This lesson concerns a RusA family crossover junction endodeoxyribonuclease from Methylobacterium, a type of enzyme that cuts branched DNA junctions; the chain shown may be one domain of it. The binder is a 66-residue miniprotein. Nobody has made or tested any binder described here: structures and binding effects alike are computed predictions.

Target sequence: MTLASLIVTLPYPPSANRMWRHVGKKVLRSAEYERWRAACTSIIQAETRGRGFDGPYAMALAIGRPDRRRRDIDNLIKPVGDALVLAGAVADDSDCQHIEAGWASDVVGVRVRLLETTRIQPSTTAARSGCAGDGEAAASASPELAA

Starting binder sequence: MYRFIVIDPGDKKREVESSDRDAKLREIISKYGYSLSDFKTQKAENYTELKLKDPDDPDSLEIYIR

Computed backbone of the complex, before any changes:
């Protein structure tokens, strides 16, 4: 049985430069990042109760600022996505079709909203000339997918 | 009924339940020699987070209460 939607708030992740440590030539997750991931899996699994998204999904983040320091919002996207995969809330983060993120004054931590969606298809040469397929229309609706 | 996600030093995660939030919380932290005043709390939508105010090591006791 799959989910059609999910809302869960996660603790704010460690800063990007505190997620990793170097041991010789190896790059490993820091203890701080590992503990954050462990907390997230329990929090997510309490909401999903063993269910998840089996296919394409969209993700929206509403993020509470933890302090007044300047912070790069995009640094939160990857760790949150990885936590969702680790907890089994999504099957594969490559199934994510749309990402949006914004600072929010009424949120403590990171409020994650997932919604079932359809897979965005590659553009075709004919679709560029006028009658766009489902994939081009969906891609044009989200400038965050321009990468 | 309250559920506690306890992240012990050394990456051990455990979960416990209790109907008495404050008594169980004091029991958990006292095993590590702490009192409630050692923790800062942050209430989120679906959990309350407790972290040490001044941890000696980033690998320190953290608690999430649901």
């Amino acid at each position: 049985m799959t989910l059609a939607s999910l809302i869960v708030t996660l603790p704010y992740p460690p800063s990007a430069n505190r997620m990793w440590r170097h041991v010789g030539k190896k790059v490993l997750r820091s203890a701080e990042y590992e503990r954050w991931r462990a907390a997230c899996t329990s929090i997510i699994q309490a909401e999903t109760r063993g269910r998840g998204f089996d296919g394409p999904y969209a993700m929206a983040l509403a993020i509470g600022r933890p302090d007044r320091r300047r912070r790069d919002i995009d640094n939160l996207i990857k760790p949150v996505g990885d936590a969702l995969v680790l907890a089994g809330a999504v099957a594969d983060d490559s199934d994510c079709q749309h990402i949006e993120a914004g600072w929010a004054s009424d949120v403590v931590g990171v409020r994650v909203r997932l919604l079932e969606t359809t897979r965005i298809q590659p553009s075709t040469t004919a679709a560029r000339s006028g009658c766009a397929g489902d994939g081009e229309a969906a891609a044009s609706a989200s400038p965050e997918l321009a990468a | 009924m309250y559920r506690f996600i306890v992240i012990d030093p050394g990456d051990k995660k455990r979960e416990v339940e209790s109907s008495d939030r404050d008594a169980k919380l004091r029991e958990i932290i006292s095993k590590y020699g702490y009192s409630l005043s050692d923790f800062k709390t942050q209430k989120a939508e679906n959990y309350t987070e407790l972290k040490l105010k001044d941890p000696d090591d980033p690998d320190s006791l953290e608690i999430y209460i649901r």

In the starting model, the binder lies against a target helix and the strands and loops beside it. On its first two strands, I5 packs on target S42, I7 packs on R35, K13 bonds to S42 and the backbone of A38, and E15 bonds to S42. A binder loop holds the other side: A44 lies against V108, E45 pairs with R111, N46 bonds to the backbone of T9, and Y47 settles among T9, L10, P11 and I43. Near the binder's end, D59 and E62 pair with R35, Y64 covers P11 and A39, and R66 packs on A46.

Each step below changes the best design so far and is judged against it.

## Step 1

Q: Is D59M + Y64E an upgrade over the starting design for binding? Loop residue D59 forms a salt bridge with target R35, while Y64, on strand 5, packs on P11 and A39.

A: No, it is predicted to be a large downgrade, so the starting design stays the best so far. The model no longer places the binder reliably, so no new contacts can be read. One likely reason is that E64 would set a charge against the apolar surface of P11 and A39, though the pair of replacements was only tried together.

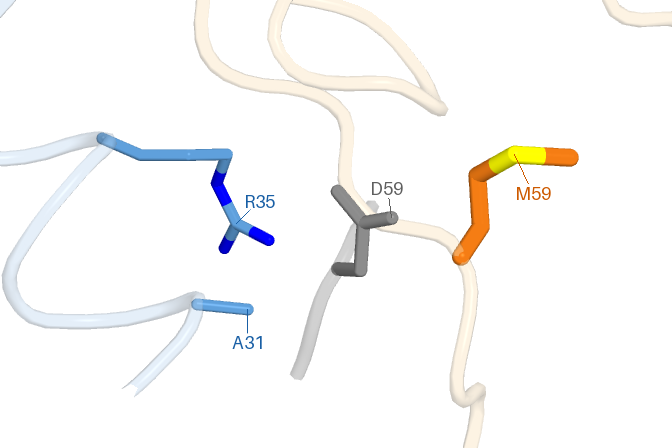
D59M, in orange over the old side chain in gray, laid onto the earlier pose near target residues A31 and R35 in blue. Only one of the repeated predictions is pictured each time, with dashes for its possible hydrogen bonds; only those that persist from model to model count as bonds in the text.

## Step 2

Q: I'd be thankful to know whether Y47A + D59T + S60I + Y64R loses or gains affinity. Y47 packs on T9, L10, P11 and I43 and bonds to the backbone of L10. D59 pairs with R35, S60 only grazes R35, and Y64 covers P11 and A39.

A: It loses affinity, by a wide margin in the prediction, and the starting design is kept. No trustworthy placement comes out. A47 is probably too small to replace the tyrosine's broad contact, but four replacements at once hide each one's share.

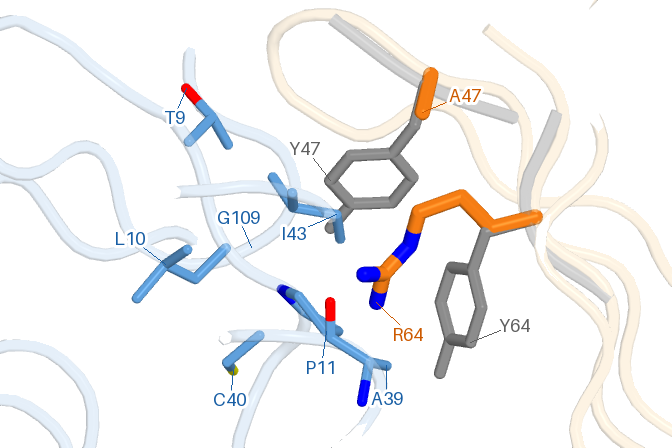
Y47A and Y64R laid onto the earlier pose, with target residues T9, L10, P11, A39, C40, I43 and G109.

## Step 3

Q: Evaluate the effect of I7Y + E45I on the binder's affinity for the target. I7, on strand 1, packs on R35. E45, in the loop, bonds to T9 and forms a salt bridge with R111.

A: Predicted affinity decreases greatly, and the starting design remains the best so far. The binding pose is too uncertain to give contacts. I45 has no charge to offer R111, which may contribute; the part played by Y7 cannot be separated.

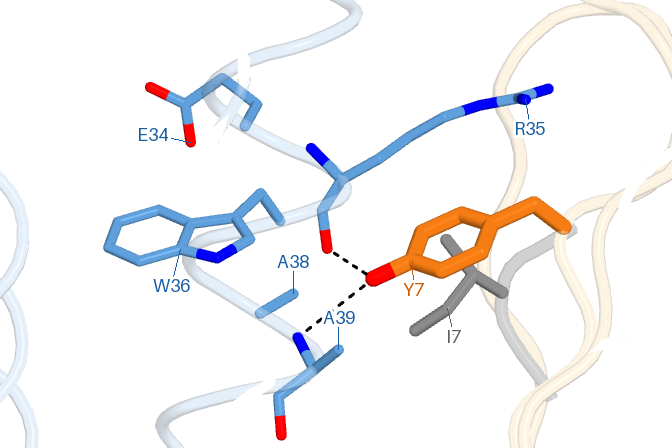
I7Y, with target residues E34, R35, W36, A38 and A39.

## Step 4

Q: Is E45D + E49Q an upgrade over the best design so far? E45 bonds to T9 and pairs with R111; E49, on strand 4, makes only slight contact with P11.

A: Yes, it is a predicted upgrade, and both replacements are carried forward. D45 keeps the bond to T9 and the salt bridge with R111, and now also packs on T9. Q49 still only brushes P11. The shorter acid may suit this spot by keeping the charge while resting against T9, though Q49 could also have helped.

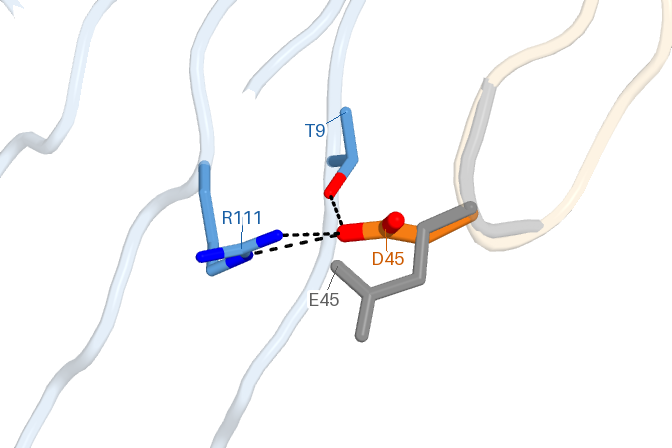
E45D, with target residues T9 and R111.

## Step 5

Q: Does D11V + N46L lose or gain affinity relative to the best design so far? D11, on strand 2, forms a salt bridge with R35. N46, in the loop, packs on T9 and bonds to its backbone.

A: Neither: the prediction is about level, and the best design so far stays as it was. V11 packs on E34 and R35, and L46 packs on V8, T9 and E47. Elsewhere, D59 picks up a salt bridge with R35 and K13 packs on S42, while Y47 loses T9 and R66 loses A46. The likely reading is that gains and losses offset, with D59 supplying the charge that V11 lacks.

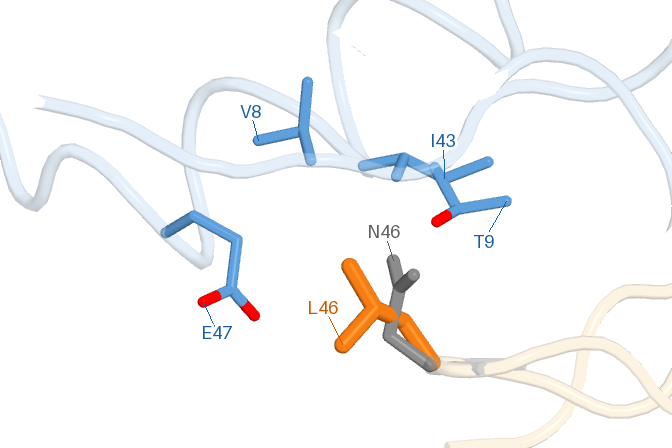
N46L, with target residues V8, T9, I43 and E47.

## Step 6

Q: Evaluate the effect of R3K + I7K on affinity. R3, on strand 1, has no steady contact with the target; I7 packs on R35 and A39.

A: Predicted affinity drops sharply, and the replacements are not kept. The modelled pose cannot be relied on. K7 would bring a positive charge towards the positive R35, a plausible source of repulsion. R3K keeps the charge at a position without steady contacts, but it was not tested alone.

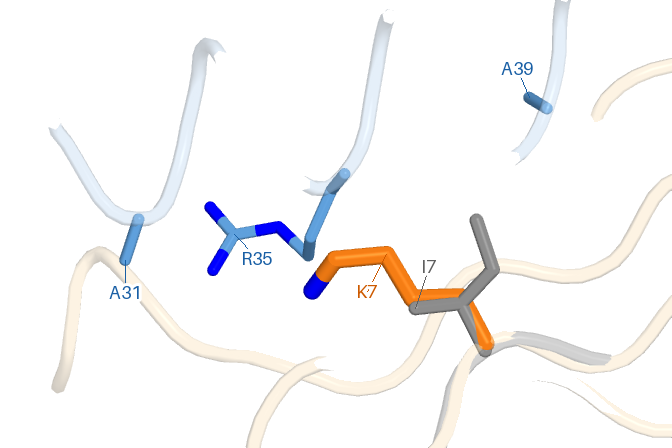
I7K laid onto the earlier pose, with target residues A31, R35 and A39.

## Step 7

Q: Is R3H + E15K + A44F + N46H an upgrade? R3 has no steady contact. E15, on strand 2, bonds to S42; A44, in the loop, packs on V108; N46 packs on T9 and bonds to its backbone.

A: No, it is a steep downgrade by prediction, and the best design so far stands. The binder has no dependable position in the model. F44 is much bulkier than alanine and may crowd the area near V108, but with four replacements this remains a guess.

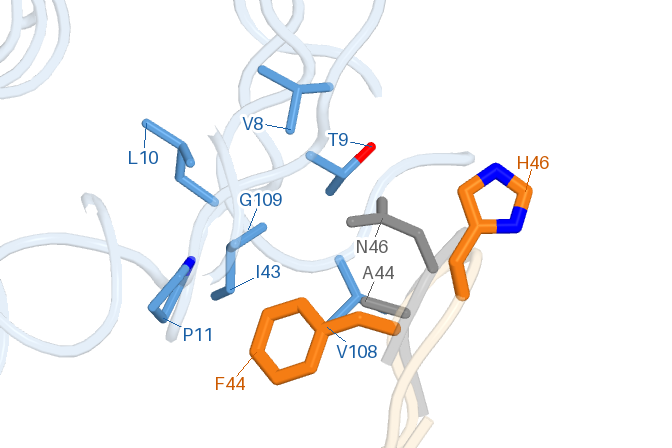
A44F and N46H, with target residues V8, T9, L10, P11, I43, V108 and G109.

## Step 8

Q: Does I7E + E15A + Y47T + R66L lose or gain affinity? I7 packs on R35 and A39, E15 bonds to S42, and Y47 packs on T9, L10, P11 and I43 and bonds to the backbone of L10. R66, on strand 5, packs on A46.

A: It loses affinity, with a large predicted drop, so nothing is carried forward. The model does not settle on a credible pose. A15 cannot make a side-chain hydrogen bond to S42, and T47 is much smaller than tyrosine; lost contact is a likely theme, but no single replacement can be blamed.

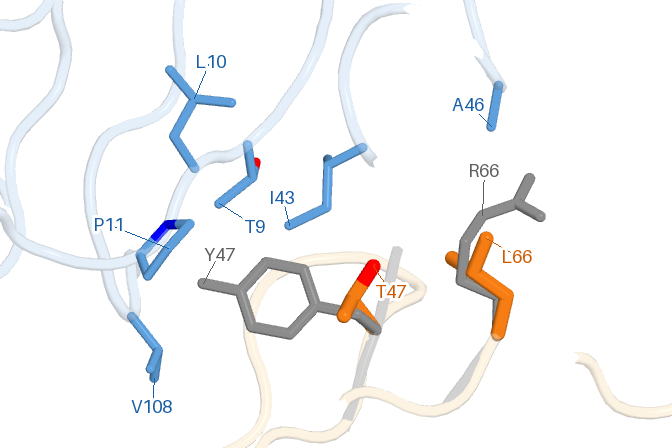
Y47T and R66L laid onto the earlier pose, with target residues T9, L10, P11, I43, A46 and V108.

## Step 9

Q: Evaluate the effect of D11F + N46G on affinity. D11 pairs with R35, and N46 holds T9 through packing and a bond to its backbone.

A: Predicted affinity decreases greatly, and the best design so far is unchanged. Again, the pose is too doubtful to describe. G46 has no side chain with which to hold T9, whereas L46 in step 5 could still pack there. That may matter, but F11 changes at the same time.

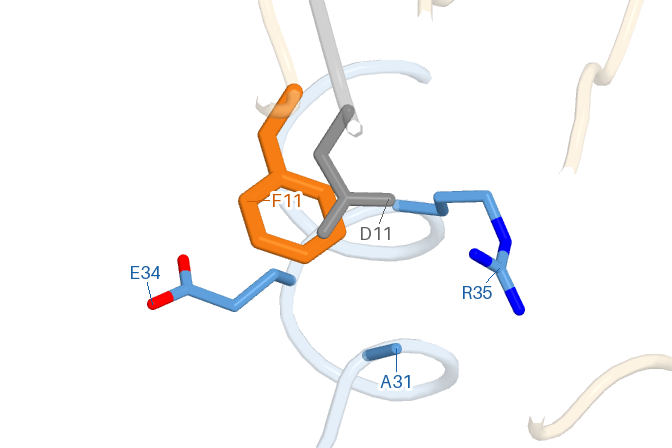
D11F, with target residues A31, E34 and R35.

## Step 10

Q: Is I5M + E15N + D45R + Y47S an upgrade? I5, on strand 1, packs on S42, and E15 bonds to the same residue. D45 bonds to T9, packs on it and pairs with R111. Y47 packs on T9, L10, P11 and I43 and bonds to the backbone of L10.

A: No, it is a predicted downgrade, and the replacements are dropped. The binder moves to a different pose. M5 packs on V85 and D92, and N15 bonds to D92. R45 packs on G50, R51 and G52, pairs with D54 and bonds to the backbone of G88, while S47 touches nothing steadily. R45 would face like charge at R111, which may help explain the move.

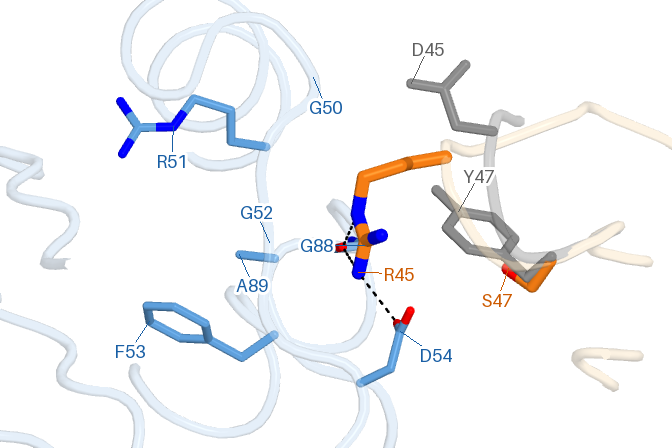
D45R and Y47S, with the old binder laid onto the new pose and target residues G50, R51, G52, F53, D54, G88 and A89.

## Step 11

Q: Does I29M + R66L lose or gain affinity? I29, on helix 1, has no steady contact with the target, and R66 packs on A46.

A: It gains affinity, and the predicted gain is large; both replacements join the best design so far. M29 still makes no steady contact, and L66 lies only lightly against I43 and A46. Meanwhile I5 and Y64 both begin packing on I43. An uncharged, greasy L66 probably suits this apolar edge better, but the contribution of M29 is not isolated.

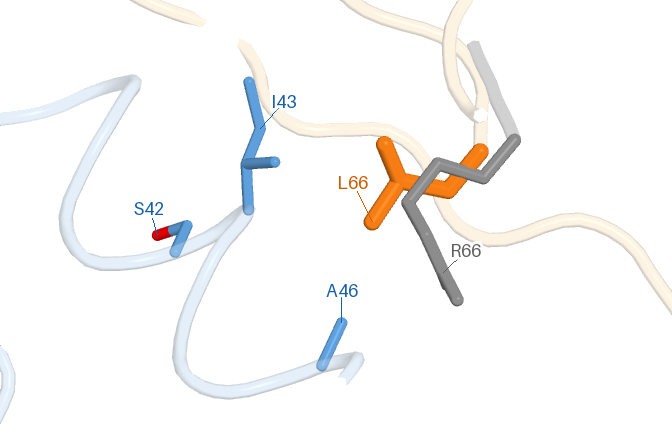
R66L, with target residues S42, I43 and A46.

## Step 12

Q: Evaluate the effect of E15T + Y47L on affinity. E15 bonds to S42; Y47 packs on T9, L10, P11 and I43 and bonds to the backbone of L10.

A: Predicted affinity falls far below the best design so far, which is kept. T15 has no steady contact. L47 packs only on L10 and I43, and neighbouring N46 loses its hold on T9. New packing by R3 on A46, K13 on S42 and L66 on I43 does not make up for this. Leucine is greasy but has no polar group to bond to L10, a likely part of the loss.

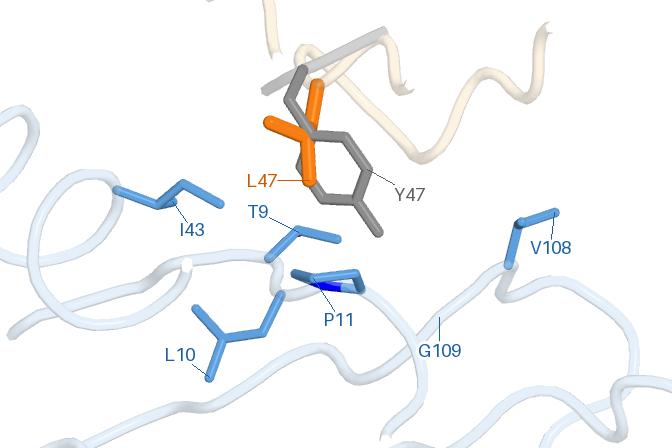
Y47L, with target residues T9, L10, P11, I43, V108 and G109.

## Step 13

Q: Is R14Y + L50Y + L52V + D56K an upgrade? R14 is on strand 2, L50 and L52 are on strand 4, and D56 is in a loop. None has a steady contact with the target.

A: Yes, it is a predicted upgrade, and all four replacements are carried forward. The new residues make no steady contact either, so the interface does not explain the gain. An effect on the binder's own fold is possible, but nothing here shows it.

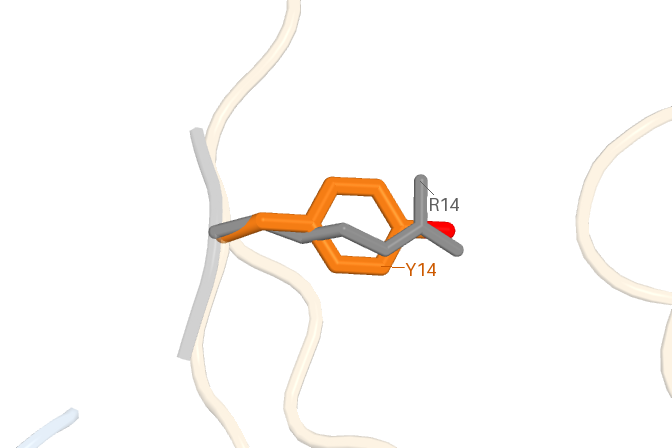
R14Y, with no target residue close enough to be drawn.

## Step 14

Q: Does I7Q + D45Q + S60L + Y64W lose or gain affinity? I7 packs on R35 and A39; D45 bonds to T9 and pairs with R111; the backbone of S60 bonds to R35; Y64 packs on P11, A39 and I43.

A: It loses affinity, heavily so in the prediction, and the best design so far stays. Q7 bonds to R35 but no longer packs on A39, and Q45 scarcely reaches T9 or R111. L60 keeps its backbone bond, and W64 keeps all three packing partners. Y47 also loses its bond to L10. Uncharged Q45 cannot form a salt bridge with R111, a probable contributor.

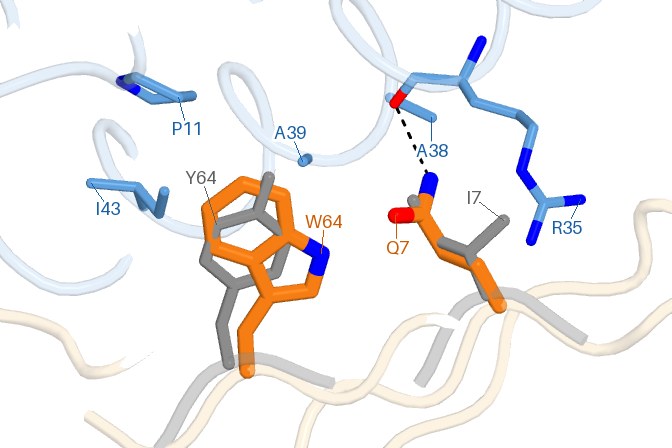
Y64W and I7Q, with target residues P11, R35, A38, A39 and I43.

## Step 15

Q: Evaluate the effect of I5V + E62D on affinity. I5 packs on S42 and I43, and E62, on strand 5, forms a salt bridge with R35.

A: There is no discernible effect on predicted affinity, and the best design so far is retained. V5 keeps S42 but loses I43, which L66 now packs on; D62 keeps the salt bridge, and the backbone of I7 gains a bond to R35. Both replacements preserve the chemical character of the original, which probably explains the level result.

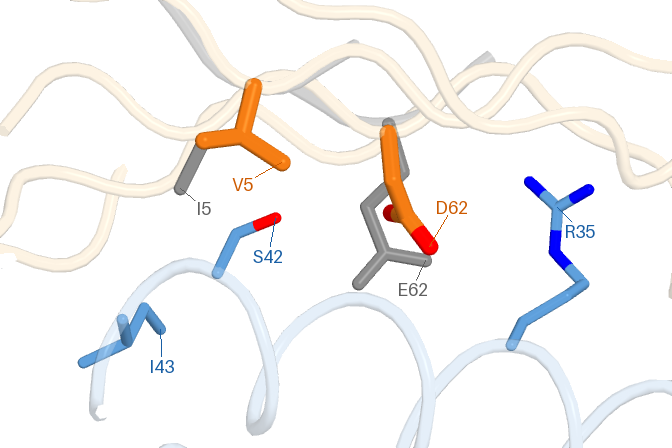
I5V and E62D, with target residues R35, S42 and I43.

## Step 16

Q: Is D8S + E62R an upgrade? The backbone of D8, on strand 1, bonds to R35, and E62 forms a salt bridge with R35.

A: No, it is a large predicted downgrade, and neither replacement is kept. S8 has no steady contact. R62 pairs with E32 but also sits near R35, whose charge is the same. Repulsion there is a likely cause, although the lost bond at position 8 may matter too.

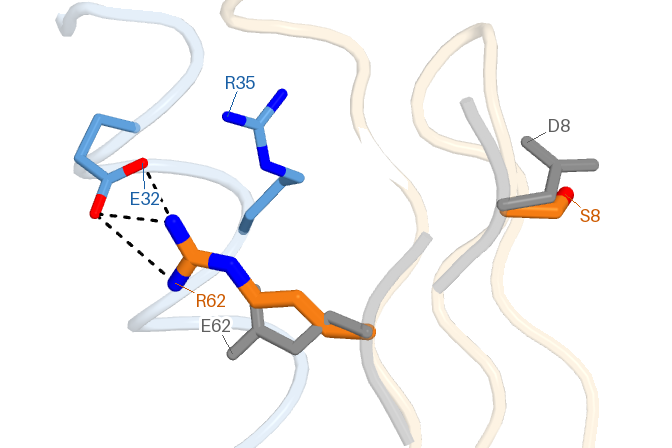
E62R and D8S, with target residues E32 and R35.

## What this target wants

The best design overall is the one reached at step 13. It carries E45D, E49Q, I29M, R66L, R14Y, L50Y, L52V and D56K, and is predicted to bind far better than the starting design.

Final binder sequence: MYRFIVIDPGDKKYEVESSDRDAKLREIMSKYGYSLSDFKTQKADNYTQYKVKDPKDPDSLEIYIL

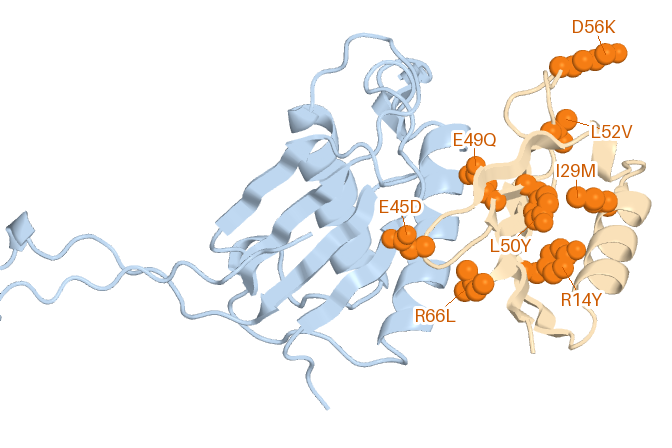
The whole final complex, with the target in pale blue, the binder in pale orange and the side chains that differ from the start as orange spheres.

The predictions favor negative charge around target R35. E62 or D62 keeps that pairing, while R62 appears in a much weaker variant. D11 helps, but V11 is tolerated when D59 takes up the charge. Beside them, I7 is worth keeping: Y, K, E and Q all appear in far weaker designs, though never alone.

At position 45, a short acid facing R111 and T9 looks best; I, R and Q all come with losses. Y47 offers both a broad ring and a polar group, and every variant with A, T, S or L there fares worse, always alongside other changes. N46 suits T9, and although L46 is tolerated once, G and H appear only in failures.

Along the helix, E15 should stay near S42, since K, A, N and T all accompany losses. Position 5 accepts I or V. Y64 belongs on the apolar patch of P11, A39 and I43, where charged E and R look unsuitable; W keeps the packing, but its own effect is unresolved. L66 seems to suit the edge near I43 and A46, though it also appears in one failed combination.

Above all, avoid positive charge near R35 or R111, and avoid trimming Y47. Replacements away from the interface can also help, even when contacts cannot say why.